The surface this binder covers, on a MoaF-related domain-containing protein from Streptomyces, is made of several loops and the strands beside them. The binder is an 80-residue helical miniprotein.

Target sequence: MDTIGQTWAVDFGVDTPLGAGPFVATIRFDSTSKAVIVVTKGPGTLQGLTQNITYTSTRLRPCQYAITWHEPKTGAYVTQVEDFTARRVYDNILYGTKFFHMTGKLSRVR

Starting binder: NKKEIFEKAQDLYIKVLPLLLTADSKNKKEYIKELDEIAEKFKKTGNLEELKESLLKLLEKVKEEVDDVEAVEEVMEIVR

Structure prediction before any mutation:
Amino acid sequence: MDTIGQTWAVDFGVDTPLGAGPFVATIRFDSTSKAVIVVTKGPGTLQGLTQNITYTSTRLRPCQYAITWHEPKTGAYVTQVEDFTARRVYDNILYGTKFFHMTGKLSRVR
Amino acid sequence: NKKEIFEKAQDLYIKVLPLLLTADSKNKKEYIKELDEIAEKFKKTGNLEELKESLLKLLEKVKEEVDDVEAVEEVMEIVR
């Protein structure tokens, strides 16, 4: 599955380890290694946070990928399993000194 | 200049948030709620100095309840 040129949203719901209320981010895949992440809904001033990332992607099976990146603004290290068949993201974030785990619903924006 | 003020506030939020998320404090949820209220007030007023002052007051409370006081004090210096 080729996601280049596409934008996908991950909806983590209303209660995440990062805070209460809706948390939604988009990933725009610009190339095989470059993407833009935007927090479109989030707590505090996280909403609107935009990061240009360099990511790596490993195909685990058809339409299922493990992707990883470092976030230049937050300092977080992120590993996601993105399952485009099940429309799920399994997100693992090292932020500060601790790992956080959350699951989101994946949908295509454009 | 408004963009720079917002980006500074966002940067401070990003530095304070992980301290609260990783602190071994019984009041963690309440401190995160207070942080979000401080951020919501900043969105309405644009007042960066008020934001900084409120963040320092929050961090003083957190400092009293955590083992790693140095981590809290490092972030307080960044906020100042």

Every structure here is predicted, and the outcomes come from computed assessments of those interfaces, not from measurements. Each variant makes substitutions in the running best, initially the starting binder.

## Variant 1

What does threonine do in place of Pro18, which sits in the binder's first helix against target Tyr95?

Prediction: The variant ranks worse and is set aside. The model cannot place it reliably, so contacts offer no explanation.

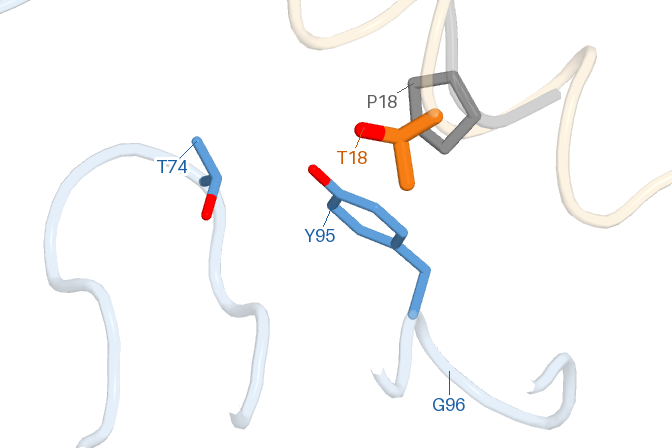
Threonine in place of Pro18 near target Thr74 and Tyr95, with the old side chain gray, the new one orange and target residues blue. Only one of the repeated predictions is pictured each time, with dashes for its possible hydrogen bonds; some don't hold up in repeat predictions, and the text doesn't count them.

## Variant 2

What about lysine in place of Gln10, leucine in place of Tyr13 and leucine in place of Pro18? Gln10 hydrogen-bonds to the target's Thr45 backbone and touches its Leu49, Tyr13 lies against target Gly44 and Leu46, and Pro18 meets target Tyr95.

Prediction: The predicted effect is negative, and the starting binder stays. No dependable pose emerges, and no single substitution can be blamed.

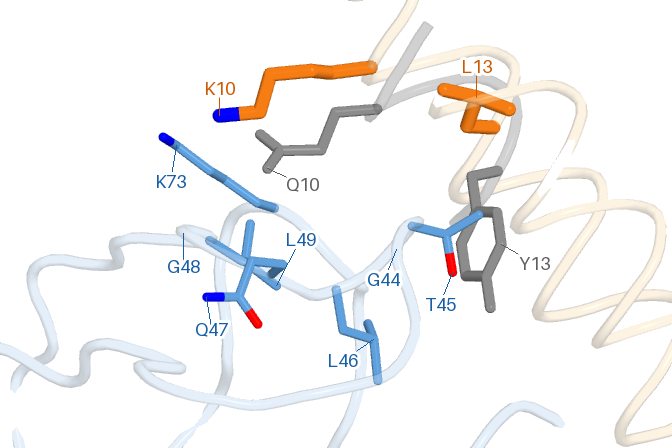
Lysine in place of Gln10 and leucine in place of Tyr13, near target Gly44, Thr45, Leu46 and Leu49.

## Variant 3

How does the binder fare with serine in place of Thr22 and leucine in place of Ile32? Thr22 rests on target Lys98, while Ile32, in the second helix, only grazes target Gly19.

Prediction: It ranks better and becomes the running best. Ser22 hydrogen-bonds to the backbone and side chain of target Thr97, while Leu32 has no lasting contact. The new bonds may explain the gain, though neither substitution is tested alone.

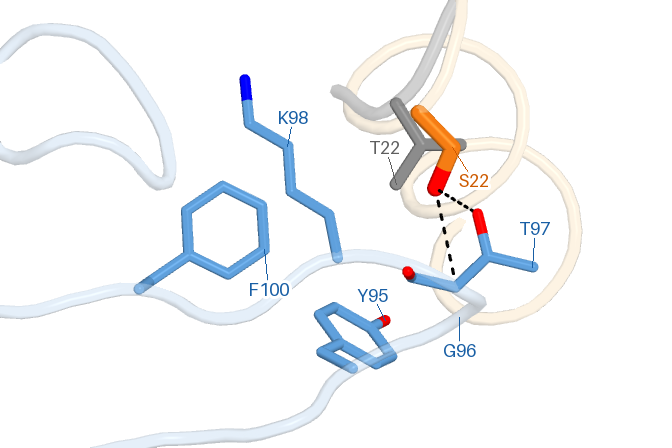
Serine in place of Thr22, near target Thr97 and Lys98.

## Variant 4

What follows from arginine in place of Lys43, a second-helix residue that hydrogen-bonds to the backbone of target Gly44?

Prediction: The variant ranks worse and is dropped. Arg43 keeps the positive charge but makes no steady contact, so its broader tip may suit this backbone site less well than lysine's amine.

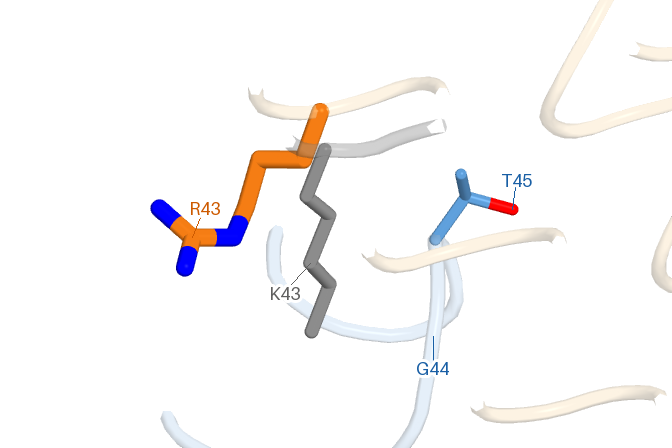
Arginine in place of Lys43, near target Gly44 and Thr45.

## Variant 5

What happens with tryptophan in place of the binder's Leu17, which leans on target Tyr95?

Prediction: The predicted effect is strongly negative, leaving the running best unchanged. The binding position becomes uncertain, perhaps because the large ring finds no room.

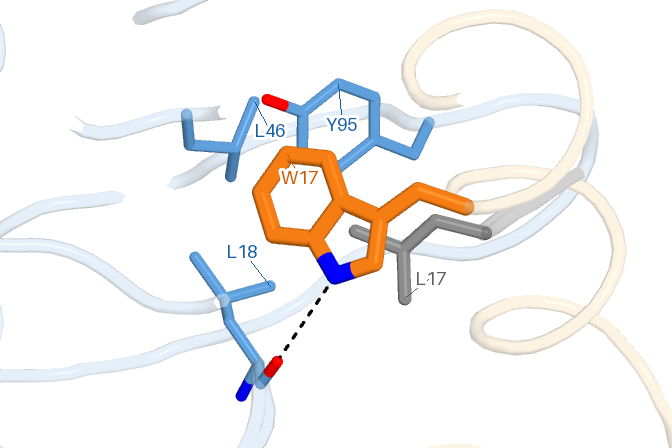
Tryptophan in place of Leu17, near target Leu18, Leu46 and Tyr95.

## Variant 6

And tryptophan in place of Pro18, the next residue along, which also touches target Tyr95?

Prediction: The ranking is about the same, and the substitution is not kept. Trp18 spreads across target Leu18, Ala76, Ile93, Tyr95 and Phe100. However, binder Ile14 loses its backbone hydrogen bond to Tyr95 and binder Leu17 leaves that ring, which may cancel the extra hydrophobic contact.

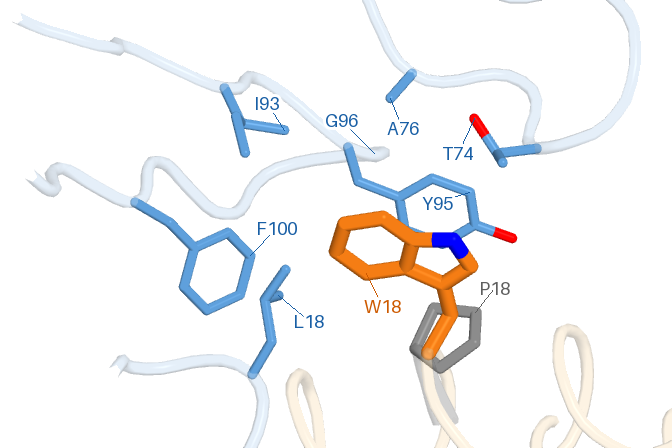
Tryptophan in place of Pro18, among target Leu18, Ala76, Ile93, Tyr95 and Phe100.

## Variant 7

What comes of leucine in place of Phe6 and glycine in place of Pro18? The old residues contact target Thr45 and Tyr95, respectively.

Prediction: This pair ranks far worse and is discarded, with no trustworthy pose. Glycine offers no side chain and tends to loosen helices, but its effect cannot be separated from leucine's.

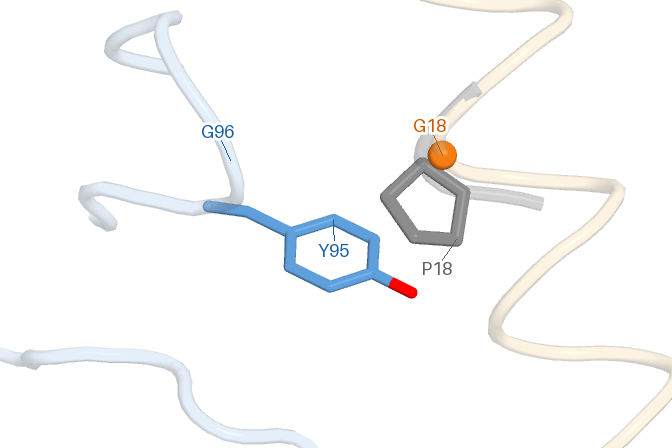
Glycine in place of Pro18, near target Tyr95 and Gly96.

## Variant 8

How about valine in place of Leu21 and arginine in place of Lys43? Leu21 nestles against target Leu18, Tyr95 and Phe100, and Lys43 bonds to the target's Gly44 backbone.

Prediction: The predicted effect is negative, the docking is uncertain, and neither is kept. Arginine already ranks worse alone, so valine's part is unclear.

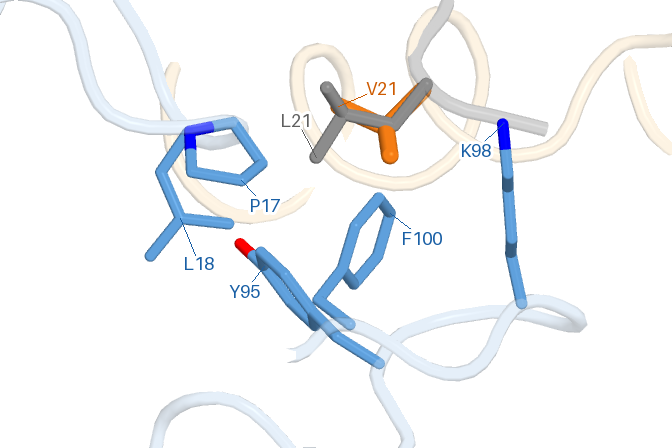
Valine in place of Leu21, laid onto the earlier pose near target Leu18, Tyr95 and Phe100.

## Variant 9

What does methionine do in place of Phe6, which lies against target Thr45 early in the first helix?

Prediction: The variant ranks better and takes over as the running best. Met6 has no persistent contact, but binder Gln10 gains a hydrogen bond to the target's Gln47 backbone. The benefit may be indirect, with removal of the ring letting the helix settle against this loop.

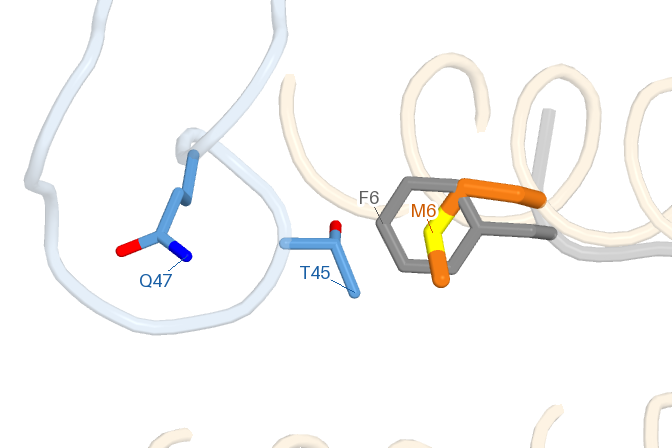
Methionine in place of Phe6, near target Thr45 and Gln47.

## Variant 10

With Met6, Ser22 and Leu32 in the binder, what is the effect of threonine in place of Pro18, still against target Tyr95?

Prediction: It ranks far worse and is not adopted. Again the complex is too uncertain to reveal why.

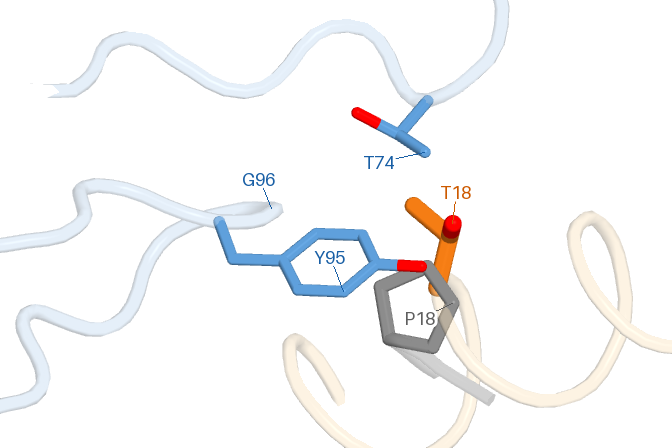
Threonine in place of Pro18, near target Thr74 and Tyr95.

## Variant 11

What results from lysine in place of Leu21, serine in place of Ala23 and asparagine in place of Asp36? Leu21 contacts target Leu18, Tyr95 and Phe100. Ala23, in a loop, has no steady partner, and Asp36 just brushes target Ala20.

Prediction: The predicted effect is positive, and all three carry forward. Lys21 hydrogen-bonds to the backbone of target Pro17 and lies against that residue and Phe100, while Ser23 and Asn36 remain peripheral. Binder Ala9 and Tyr13 gain hydrogen bonds to target Thr45 and Leu18, respectively, as Gln10 releases Thr45. Lysine, pairing a greasy stem with a polar tip, is a plausible but unisolated cause.

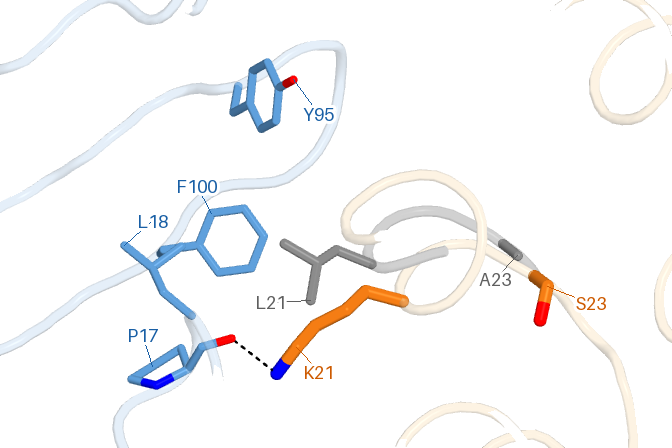
Lysine in place of Leu21 and serine in place of Ala23, with target Pro17, Leu18, Tyr95 and Phe100.

## Variant 12

What about glutamate in place of Ala9, phenylalanine in place of Lys21 and glycine in place of Ala39? Ala9 touches target Thr45 and bonds to it through its own backbone, Lys21 bonds to target Pro17, and Ala39 sits against target Gly44.

Prediction: The trio ranks far worse and is dropped, with no reliable placement. Crowding at position 9, a lost bond at 21 or lost packing at 39 could each contribute.

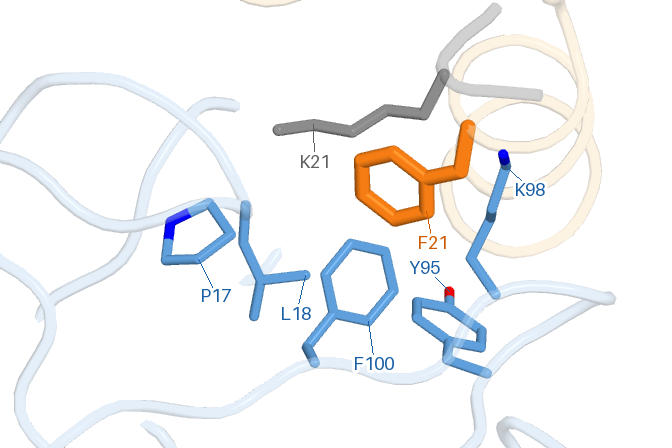
Phenylalanine in place of Lys21, near target Pro17, Leu18 and Phe100.

## Variant 13

What does glutamine do in place of Met6, which now skims target Gln47?

Prediction: The predicted effect is neutral, so methionine stays. Gln6 makes the same marginal contact, suggesting that this edge position accepts a flexible side chain whether polar or nonpolar.

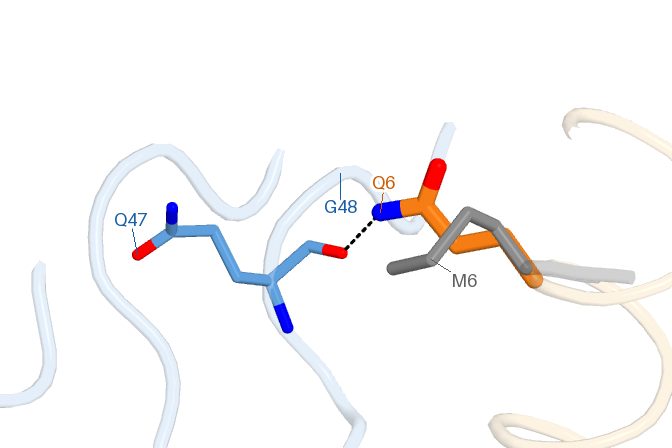
Glutamine in place of Met6, near target Gln47 and Gly48.

## Variant 14

What happens with arginine in place of Ala9, which nestles against target Thr45 and hydrogen-bonds to it?

Prediction: The variant ranks far worse and is set aside, lacking a credible pose. The helix probably passes too close to the loop for a long side chain, which would also fit the result with glutamate.

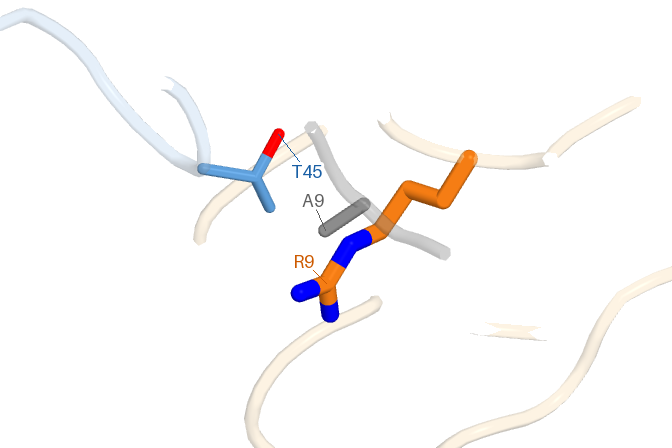
Arginine in place of Ala9, beside target Thr45.

## Variant 15

Now that the binder also carries Lys21, Ser23 and Asn36, what does threonine do in place of Pro18, the neighbor of target Tyr95?

Prediction: This time it ranks better and becomes the running best. Thr18 touches target Tyr95 and Lys98, and binder Tyr13 adds contact with target Thr45, although binder Lys43 loses a bond to the target's Gly42 backbone. Given the two earlier losses, threonine's value appears to depend on those three substitutions, perhaps on Lys21 one turn away.

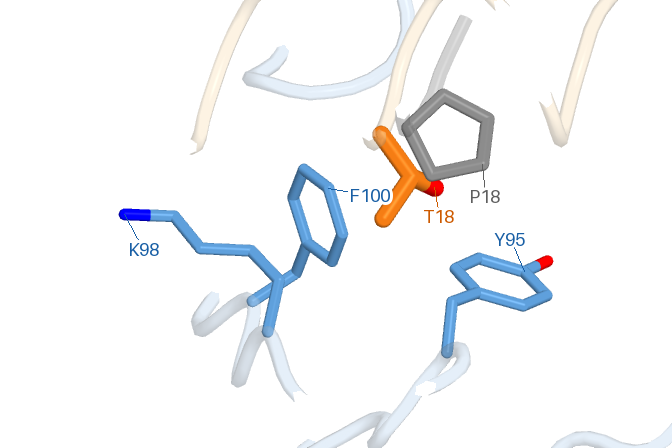
Threonine in place of Pro18, near target Tyr95, Lys98 and Phe100.

## Variant 16

How does serine fare in place of Ile14, which fits among target Leu46, Thr74 and Tyr95?

Prediction: The predicted effect is strongly negative, and isoleucine stays. No convincing complex forms in the model, probably because a small polar side chain leaves this largely hydrophobic spot unfilled.

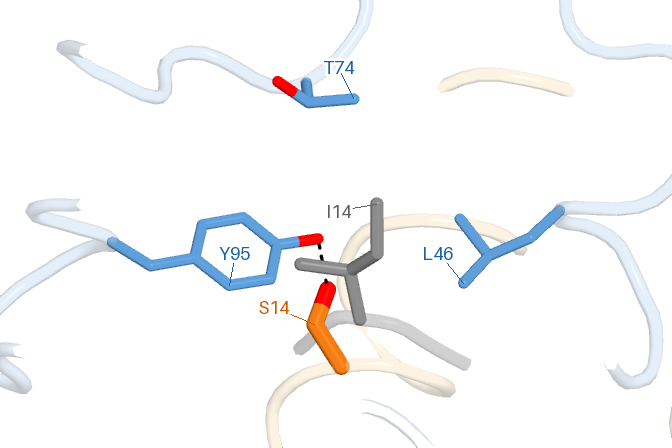
Serine in place of Ile14, near target Leu46, Thr74 and Tyr95.

## Variant 17

What comes of methionine in place of Lys21 and lysine in place of Glu53? Lys21 bonds to target Pro17 and touches target Phe100, while Glu53, in the third helix, has no regular target contact.

Prediction: The pair ranks worse and is not kept. Met21 contacts target Pro17, Leu18, Tyr95 and Phe100 but cannot supply lysine's hydrogen bond, and Lys53 stays off the interface. The binder shifts, its Glu7 losing a salt bridge with target Lys73 and its Ala9 leaving target Thr45. Lysine may help fix the pose, though methionine is not tested alone.

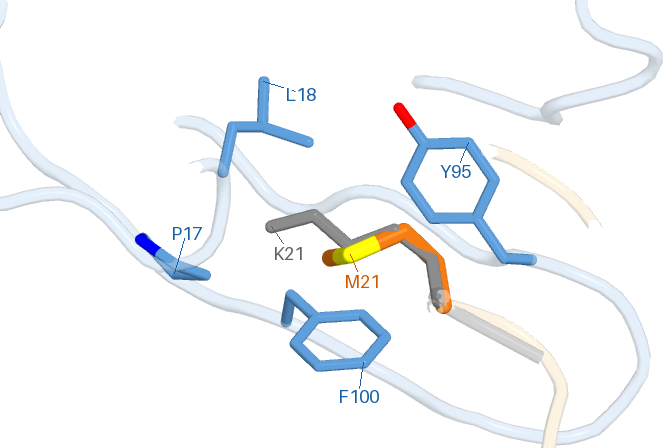
Methionine in place of Lys21, with the old binder laid onto the new pose near target Pro17, Leu18, Tyr95 and Phe100.

## Variant 18

What follows from asparagine in place of Glu7, valine in place of Thr18 and leucine in place of Lys21? Glu7 forms the salt bridge with target Lys73, Thr18 touches target Tyr95 and Lys98, and Lys21 bonds to target Pro17.

Prediction: The variant ranks far worse and is discarded. Asn7 has no stable partner, Val18 meets target Thr74 and Tyr95, and Leu21 meets target Leu18, Tyr95 and Phe100. The binder shifts again, and its Ala9 leaves target Thr45. Losing polar anchors at both ends of the helix is a likely reason, though individual shares are unknown.

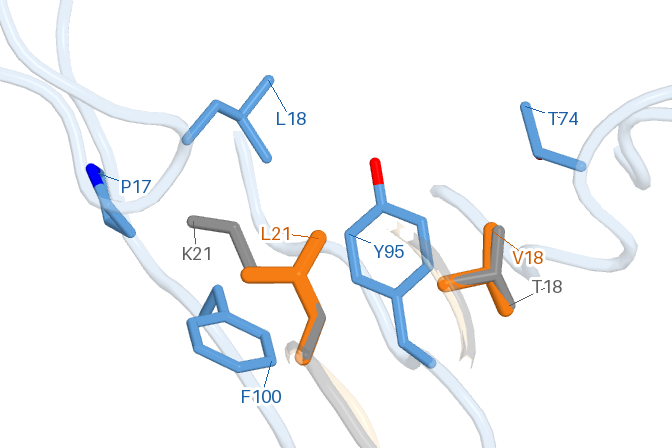
Leucine in place of Lys21 and valine in place of Thr18, with the old binder laid onto the new pose near target Pro17, Thr74, Tyr95 and Phe100.

## What the target wants

The best design overall is variant 15, which ranks far better than the start and has a confidently predicted interface. It carries Met6, Thr18, Lys21, Ser22, Ser23, Leu32 and Asn36.

Final binder: NKKEIMEKAQDLYIKVLTLLKSSDSKNKKEYLKELNEIAEKFKKTGNLEELKESLLKLLEKVKEEVDDVEAVEEVMEIVR

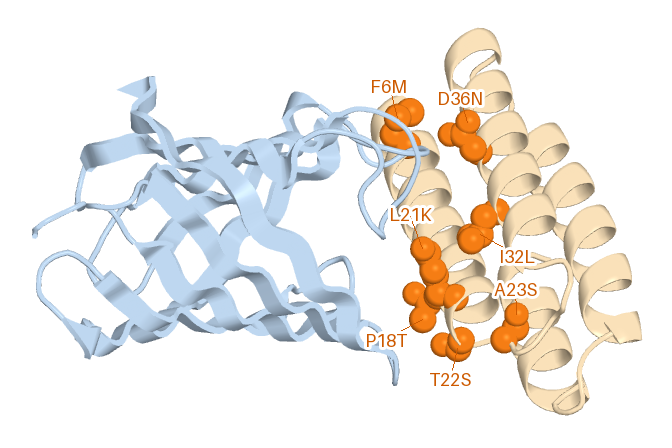
The whole final complex, with the target pale blue, the binder pale orange and side chains that differ from the start as orange spheres.

The predictions favor a first helix with a hydrophobic middle and polar anchors. In the middle, binder Ile14 supplies nonpolar bulk against target Leu46, Thr74 and Tyr95, and binder Leu17 meets target Leu18. A small Ala9 lets the helix approach target Thr45. Binder Glu7 pairs with target Lys73, while Gln10, Tyr13 and Lys21 hydrogen-bond to the target backbone at Gln47, Leu18 and Pro17, respectively. From the second helix, Ala39 and Lys43 hold target Gly44.

Position 6 does better with flexible methionine than with phenylalanine, and glutamine matches methionine. Threonine at 18 is favored only once Lys21, Ser23 and Asn36 are present.

The predictions argue against long side chains at 9, serine at 14, tryptophan at 17 and arginine at 43. Every variant that trades Lys21 for a hydrophobic residue also ranks worse, although each carries other substitutions too.